# Side-chain swaps in an antibody Fv against a sorbitol transporter subunit

The target is PTS sorbitol transporter subunit IIA from an unclassified Lactobacillus.

Target sequence: MEFKTKITRIGSDALKAEDQMIVLFGTAVTDEIAEVSLGQEFIDPSTQKKFTIEAGDSILIGSKKYLVNYVGRMTQENMRSIGHVNLIFNTTDNHLASAVYLDGEMDPADISLGTIITYAKS

Starting Fv, numbered sequentially along each chain: VH: QVQLQQSGAELVKPGASVKLSCKASGYTYTLYSMNWVRQRPEQGLEWIGWILAKNGKTQYNEKFKGKATLTTDTSSSTAYMQLSRLTSEDSAVYFCARKDYLLSEHYWGQGTLVTVSA VL: DIVMTQSPATLSVTPGDRVSLSCRASQSVEKLLHWYQQKSHESPRLLIKYASILESGIPSRFSGSGSGSDFTLSINSVEPEDVGVYYCQNLYRGPYTFGAGTKLELK

All structures and outcomes here are computed predictions, not laboratory measurements.

Mutant 1. Heavy-chain Leu52Phe enlarges a CDR-H2 residue that rests against target Glu35. The variant's engagement with the target likely fades relative to the starting design, which remains the running best. The ring lies on target Val36 instead, heavy-chain Trp50 leaves target Asp31, and heavy-chain Lys54 loses its salt bridge to target Asp13. The added bulk may unsettle its neighbors.

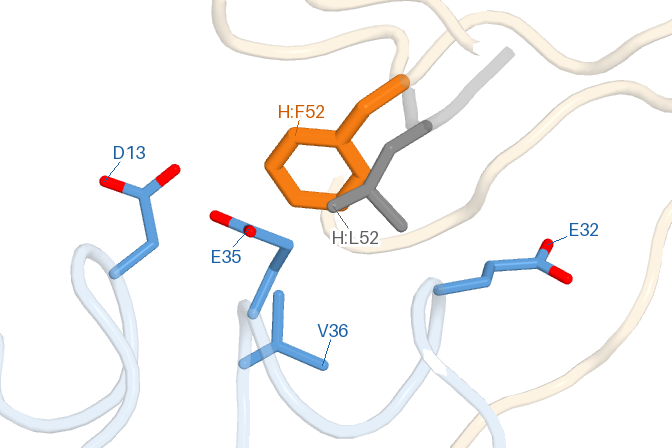
Heavy-chain Leu52Phe near target Asp13, Glu32, Glu35 and Val36, with the old side chain gray, the new one orange and target residues blue. Throughout, dashed lines are the polar contacts of just the one model drawn; the discussion ignores those that don't recur across predictions.

Mutant 2. Heavy-chain Leu52Ser trades the same leucine, beside target Glu35, for a small polar residue. The binder's predicted hold on the target is weaker, and the swap is dropped. Serine makes no lasting contact, and heavy-chain Trp50 and Gln59 both let go of target Asp31. Leucine's intermediate size seems to suit this site better than either alternative.

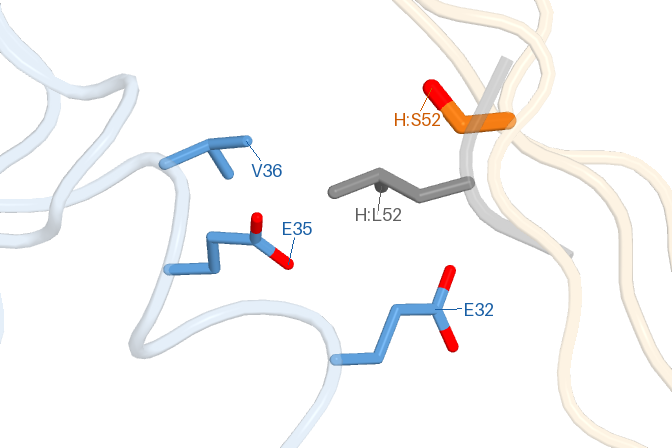
Heavy-chain Leu52Ser with target Glu32, Glu35 and Val36.

Mutant 3. Heavy-chain Lys99Val removes a CDR-H3 lysine that touches target Thr30 and forms a salt bridge with target Glu32. With valine in place, the target is predicted to be engaged about as well as by the running best, which stands. Valine only grazes Glu32, while heavy-chain Leu102 gains contacts with target Met21 and Asn86. The salt bridge appears dispensable, or these gains offset it.

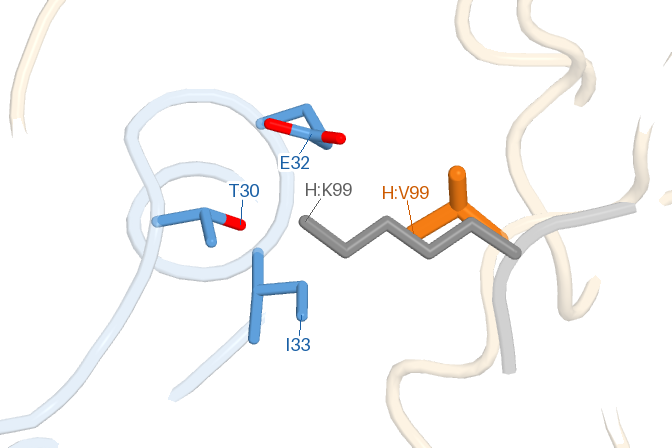
Heavy-chain Lys99Val with target Thr30, Glu32 and Ile33.

Mutant 4. Heavy-chain Gln59Tyr replaces a CDR-H2 amide that hydrogen-bonds to target Asp31. The swap is likely detrimental to binding and is not kept. Tyrosine scarcely reaches Asp31, and heavy-chain Trp50 loses contact with it too. New contacts from heavy-chain Leu102 apparently fail to make up for the missing hydrogen bond.

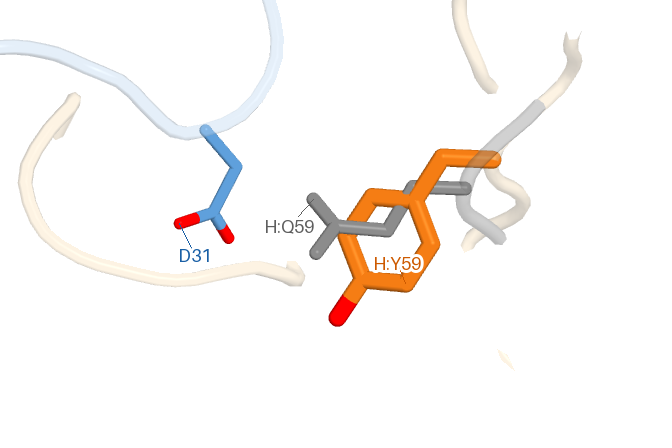
Heavy-chain Gln59Tyr with target Asp31.

Mutant 5. Light-chain Tyr96Leu removes a CDR-L3 tyrosine that hydrogen-bonds to target Glu32 and the backbone of target Asp31. Engagement likely remains steady, and tyrosine is retained. Leucine finds no stable partner, but light-chain Glu30 meets target Ala28 and the heavy-chain Leu102 backbone bonds to target Asn86, possibly compensating.

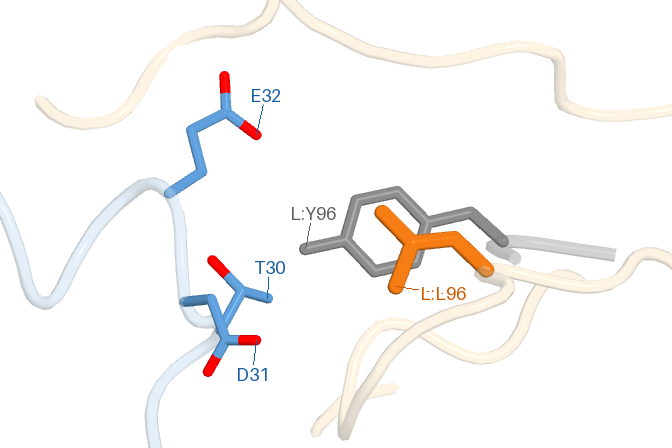
Light-chain Tyr96Leu with target Thr30, Asp31 and Glu32.

Mutant 6. Heavy-chain Tyr101Phe/light-chain Leu32Phe alters a CDR-H3 tyrosine lying on target Ile33 and Val36 and a CDR-L1 leucine lying on target Ala28 and Val29. The modelled hold is weaker, so neither swap is kept. Heavy-chain Phe101 retains only Val36, while light-chain Phe32 adds target Thr30. Losing the hydroxyl and the Ile33 contact may matter, but the two swaps cannot be separated.

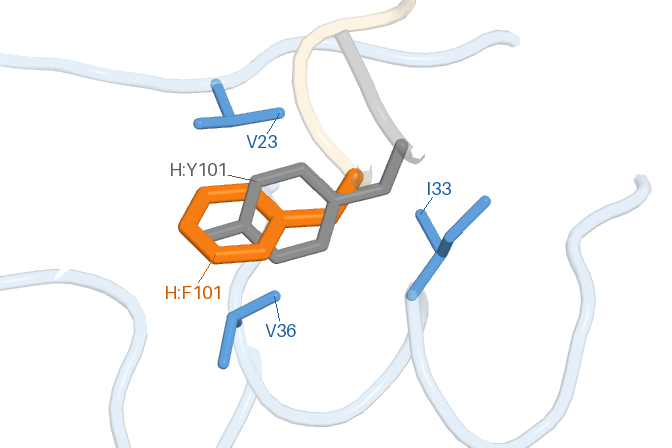
Heavy-chain Tyr101Phe with target Val23, Ile33 and Val36.

Mutant 7. Heavy-chain Leu52Phe/Lys57Arg changes two CDR-H2 residues that touch target Glu35, the lysine also through a salt bridge. With both in place, the target is predicted to be engaged worse than by the running best, and the pair is discarded. Arginine preserves the bridge, but phenylalanine again moves to target Val36, and contacts with target Asp13 and Asp31 are lost. The resemblance to mutant 1 points to the ring.

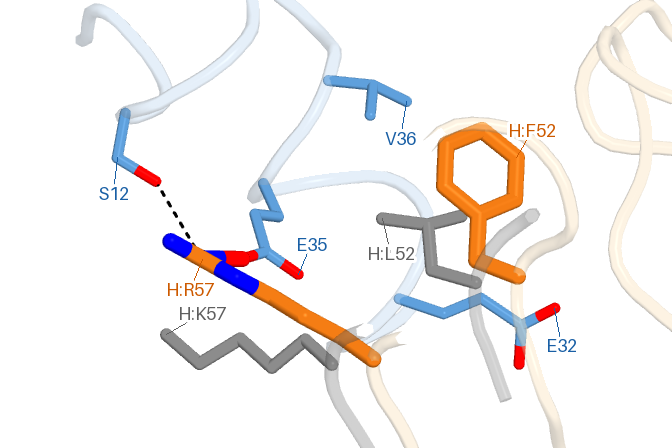
Heavy-chain Leu52Phe/Lys57Arg with target Ser12, Glu32, Glu35 and Val36.

Mutant 8. Light-chain Leu32Arg/Ser56Thr replaces the leucine on target Ala28 and Val29, along with a CDR-L2 serine that brushes target Arg73. The pair is likely highly detrimental to binding and is dropped. The complex cannot be modelled with confidence, so contacts offer no explanation. Placing a charge against a nonpolar patch is a plausible cause, though neither swap is tested alone.

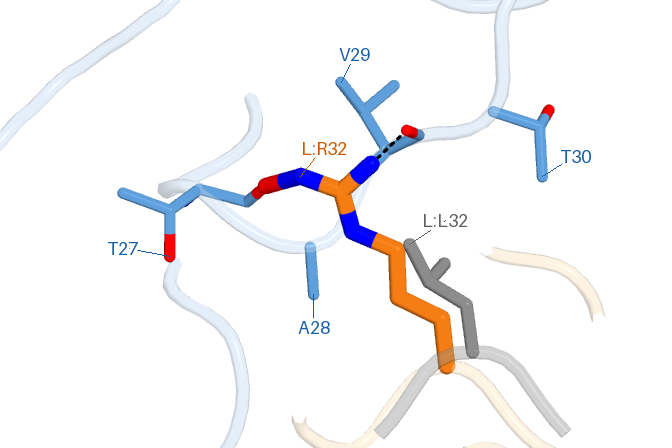
Light-chain Leu32Arg with target Thr27, Ala28, Val29 and Thr30.

Mutant 9. Heavy-chain Tyr29Arg puts a positive charge at a CDR-H1 position with no persistent target contact. Engagement likely intensifies, and this mutant becomes the running best. Arginine forms a salt bridge with target Asp93, and the pose shifts. Heavy-chain Tyr101 gains hydrogen bonds to target Glu32 and Asn86, and heavy-chain Leu31 reaches target Ile33, while CDR-H2 gives up some contact with target Asp13 and Glu35. The benefit may come from this reseating as much as from the bridge.

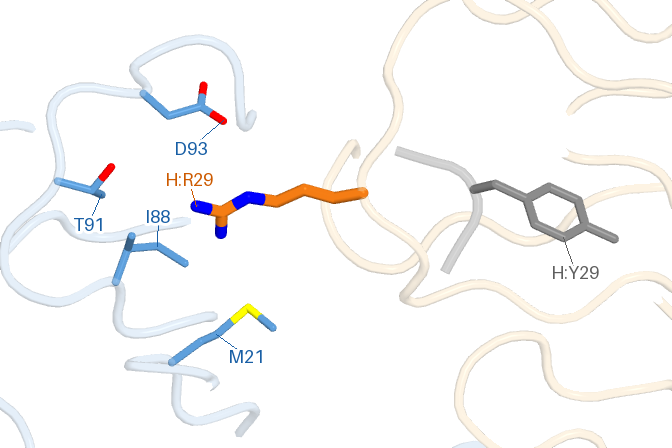
Heavy-chain Tyr29Arg, with the old binder laid onto the new pose, near target Met21, Ile88, Thr91 and Asp93.

Mutant 10. Heavy-chain Lys54Tyr/Lys99Leu removes two positive charges. The CDR-H2 lysine pairs with target Asp19, bonds to the target Asp13 backbone and touches target Val36; the CDR-H3 lysine pairs with target Glu32. The computed hold is weaker, and both lysines stay. Tyrosine spreads over target Asp13, Lys16, Asp19 and Val36 and hydrogen-bonds to Asp19, while leucine makes no lasting contact. Broader packing apparently cannot replace both salt bridges on this acidic surface.

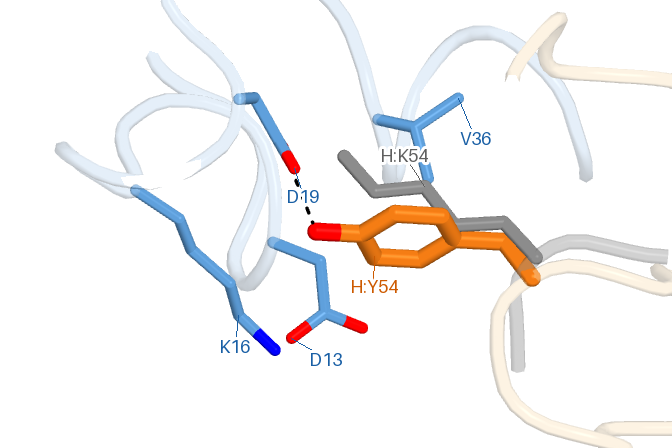
Heavy-chain Lys54Tyr with target Asp13, Lys16, Asp19 and Val36.

Mutant 11. Heavy-chain Lys99Arg/light-chain Leu32Tyr changes the lysine paired with target Glu32 and the leucine on target Ala28 and Val29. With these in place, the target is predicted to be engaged better than by the running best, and both are carried forward. Arginine keeps the salt bridge and also lies against Glu32. Tyrosine hydrogen-bonds to the Ala28 backbone and contacts target Ala28, Thr30 and Ile82, while the heavy-chain Tyr101 backbone bonds to target His84. A ring with a hydroxyl may suit this mix of nonpolar surface and exposed backbone, although neither swap is isolated.

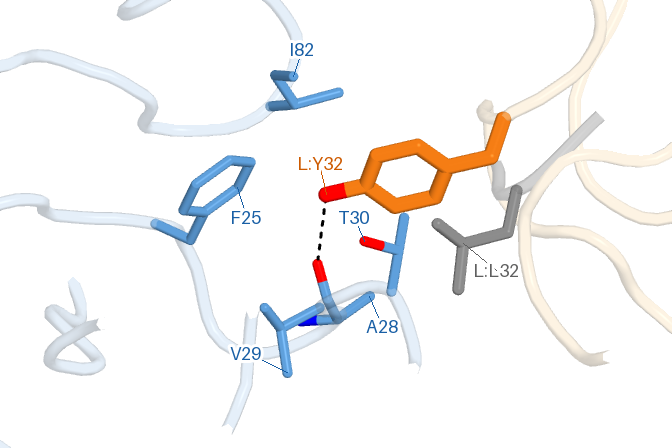
Light-chain Leu32Tyr with target Phe25, Ala28, Val29, Thr30 and Ile82.

Mutant 12. Heavy-chain Arg99Tyr exchanges the arginine bridged to target Glu32 for an uncharged ring. The swap is likely neutral for binding and is not adopted. The new tyrosine has no consistent target contact, and heavy-chain Tyr101 loses a hydrogen bond to target Thr30, while light-chain Tyr32 picks up target Val29. As in mutant 3, the bridge seems to add little overall.

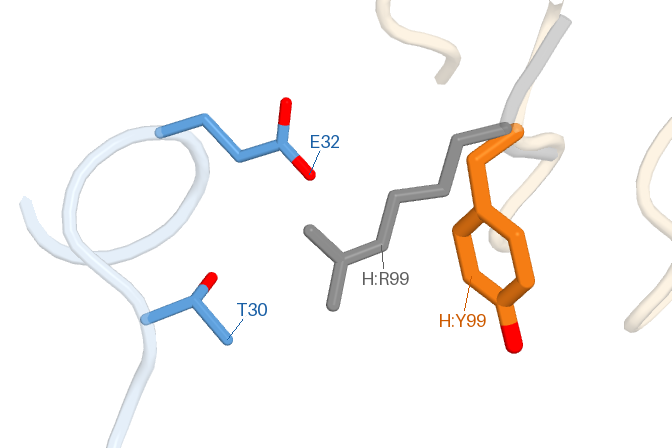
Heavy-chain Arg99Tyr with target Thr30 and Glu32.

Mutant 13. Heavy-chain Arg99Phe replaces the same partner of target Glu32 with a ring lacking the hydroxyl. Engagement likely holds steady, so arginine remains. The contacts change as in mutant 12, suggesting that this position tolerates quite different side chains.

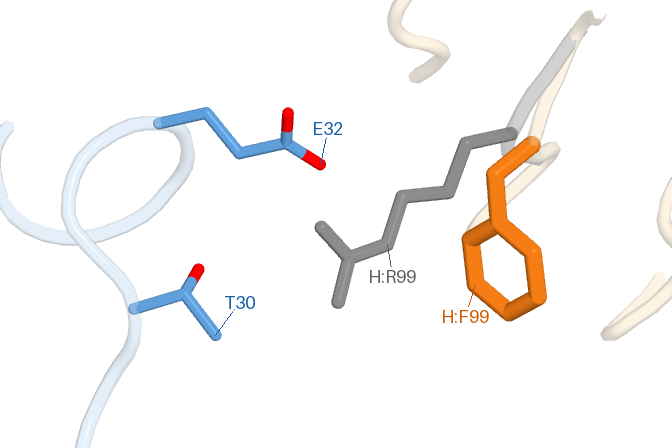
Heavy-chain Arg99Phe with target Thr30 and Glu32.

Mutant 14. Heavy-chain Leu102Phe enlarges a CDR-H3 residue that sits against target Asn86 and Leu96 and makes backbone-to-backbone hydrogen bonds with target Ala97 and Ser98. The expected hold is far weaker, and leucine is retained. Phenylalanine adds contact with target Met21, but its backbone bonds to Asn86 instead. Heavy-chain Arg29 loses target Asp93, and heavy-chain Leu31 slips from target Val23 and Ile33. The ring probably pushes the loop out of its backbone pairing.

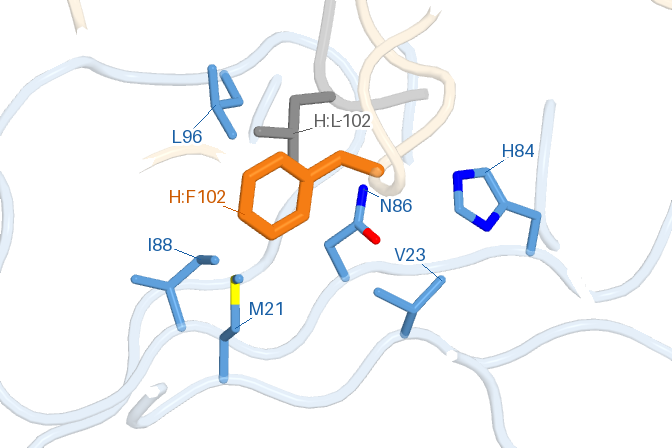
Heavy-chain Leu102Phe with target Met21, Val23, His84, Asn86, Ile88 and Leu96.

Mutant 15. Heavy-chain Leu31Val shortens a CDR-H1 side chain resting on target Val23 and Ile33. With valine in place, predicted engagement roughly matches that of the running best, which keeps leucine. Valine holds Val23 and trades Ile33 for target Met21, so one nonpolar contact seems to substitute for another.

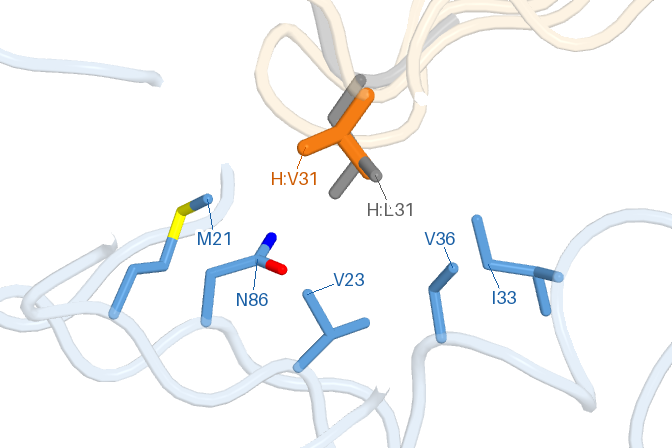
Heavy-chain Leu31Val with target Met21, Val23, Ile33, Val36 and Asn86.

Mutant 16. Heavy-chain His106Glu places an acid at a CDR-H3 position with no stable target contact. Relative to the running best, the swap is likely beneficial for binding, and it is kept. Glutamate makes no stable contact either. Light-chain Tyr32 gains target Val29, while the salt bridge from heavy-chain Arg29 to target Asp93 is among the contacts lost. These changes do not explain the gain, which may be indirect.

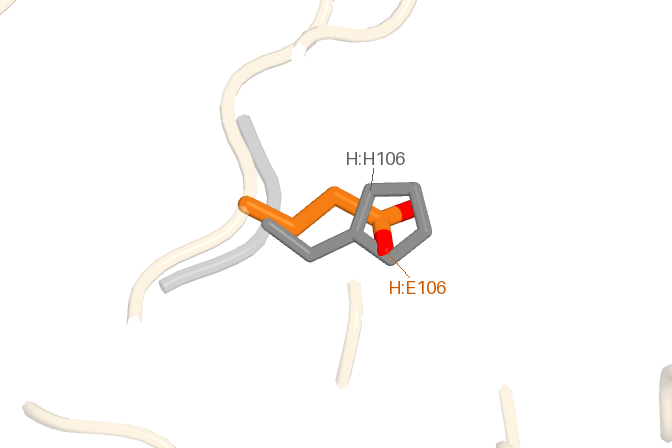
Heavy-chain His106Glu, with no target residue close enough to be drawn.

The overall best design is mutant 16, which carries heavy-chain Tyr29Arg/Lys99Arg/His106Glu and light-chain Leu32Tyr. It is predicted to bind far better than the starting design, with a confidently modelled interface.

Final sequence: VH: QVQLQQSGAELVKPGASVKLSCKASGYTRTLYSMNWVRQRPEQGLEWIGWILAKNGKTQYNEKFKGKATLTTDTSSSTAYMQLSRLTSEDSAVYFCARRDYLLSEEYWGQGTLVTVSA VL: DIVMTQSPATLSVTPGDRVSLSCRASQSVEKYLHWYQQKSHESPRLLIKYASILESGIPSRFSGSGSGSDFTLSINSVEPEDVGVYYCQNLYRGPYTFGAGTKLELK

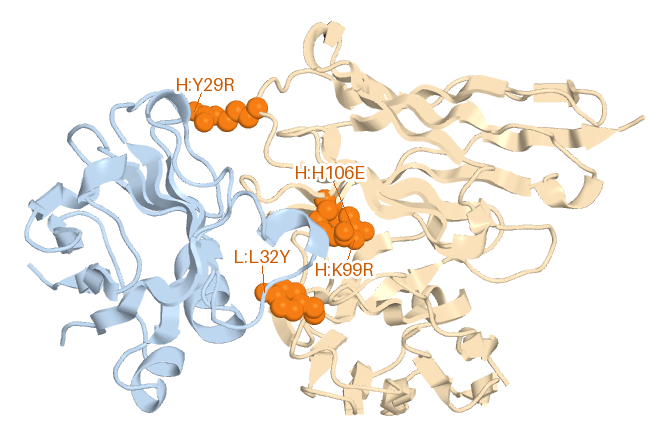
The final complex, with the target pale blue, the binder pale orange and side chains that differ from the start as orange spheres.

The predictions favor a binder that combines close CDR-H3 packing with polar partners for the target's acidic residues. Heavy-chain Tyr101 lies on target Phe25 and Ile33 and hydrogen-bonds to target Glu32, while heavy-chain Leu102 pairs with the backbone of target Ala97 and Ser98. Heavy-chain Lys54, Lys57 and Gln59 meet target Asp19, Glu35 and Asp31, respectively, alongside packing from heavy-chain Trp50 and a medium-sized Leu52.

The favored design also has light-chain Tyr32 over target Ala28 to Thr30 and Ile82, a swap tested only with heavy-chain Arg99. Heavy-chain Arg29 and Glu106 show that positions with no initial contact can matter. Heavy-chain position 99 tolerates basic, aliphatic or aromatic side chains, and heavy-chain position 31 accepts leucine or valine. The predictions disfavor phenylalanine or serine at heavy-chain 52, tyrosine at heavy-chain 59 and especially phenylalanine at heavy-chain 102. Paired swaps argue, less certainly, against arginine at light-chain 32 and against removing the charge of heavy-chain Lys54 or the hydroxyl of heavy-chain Tyr101.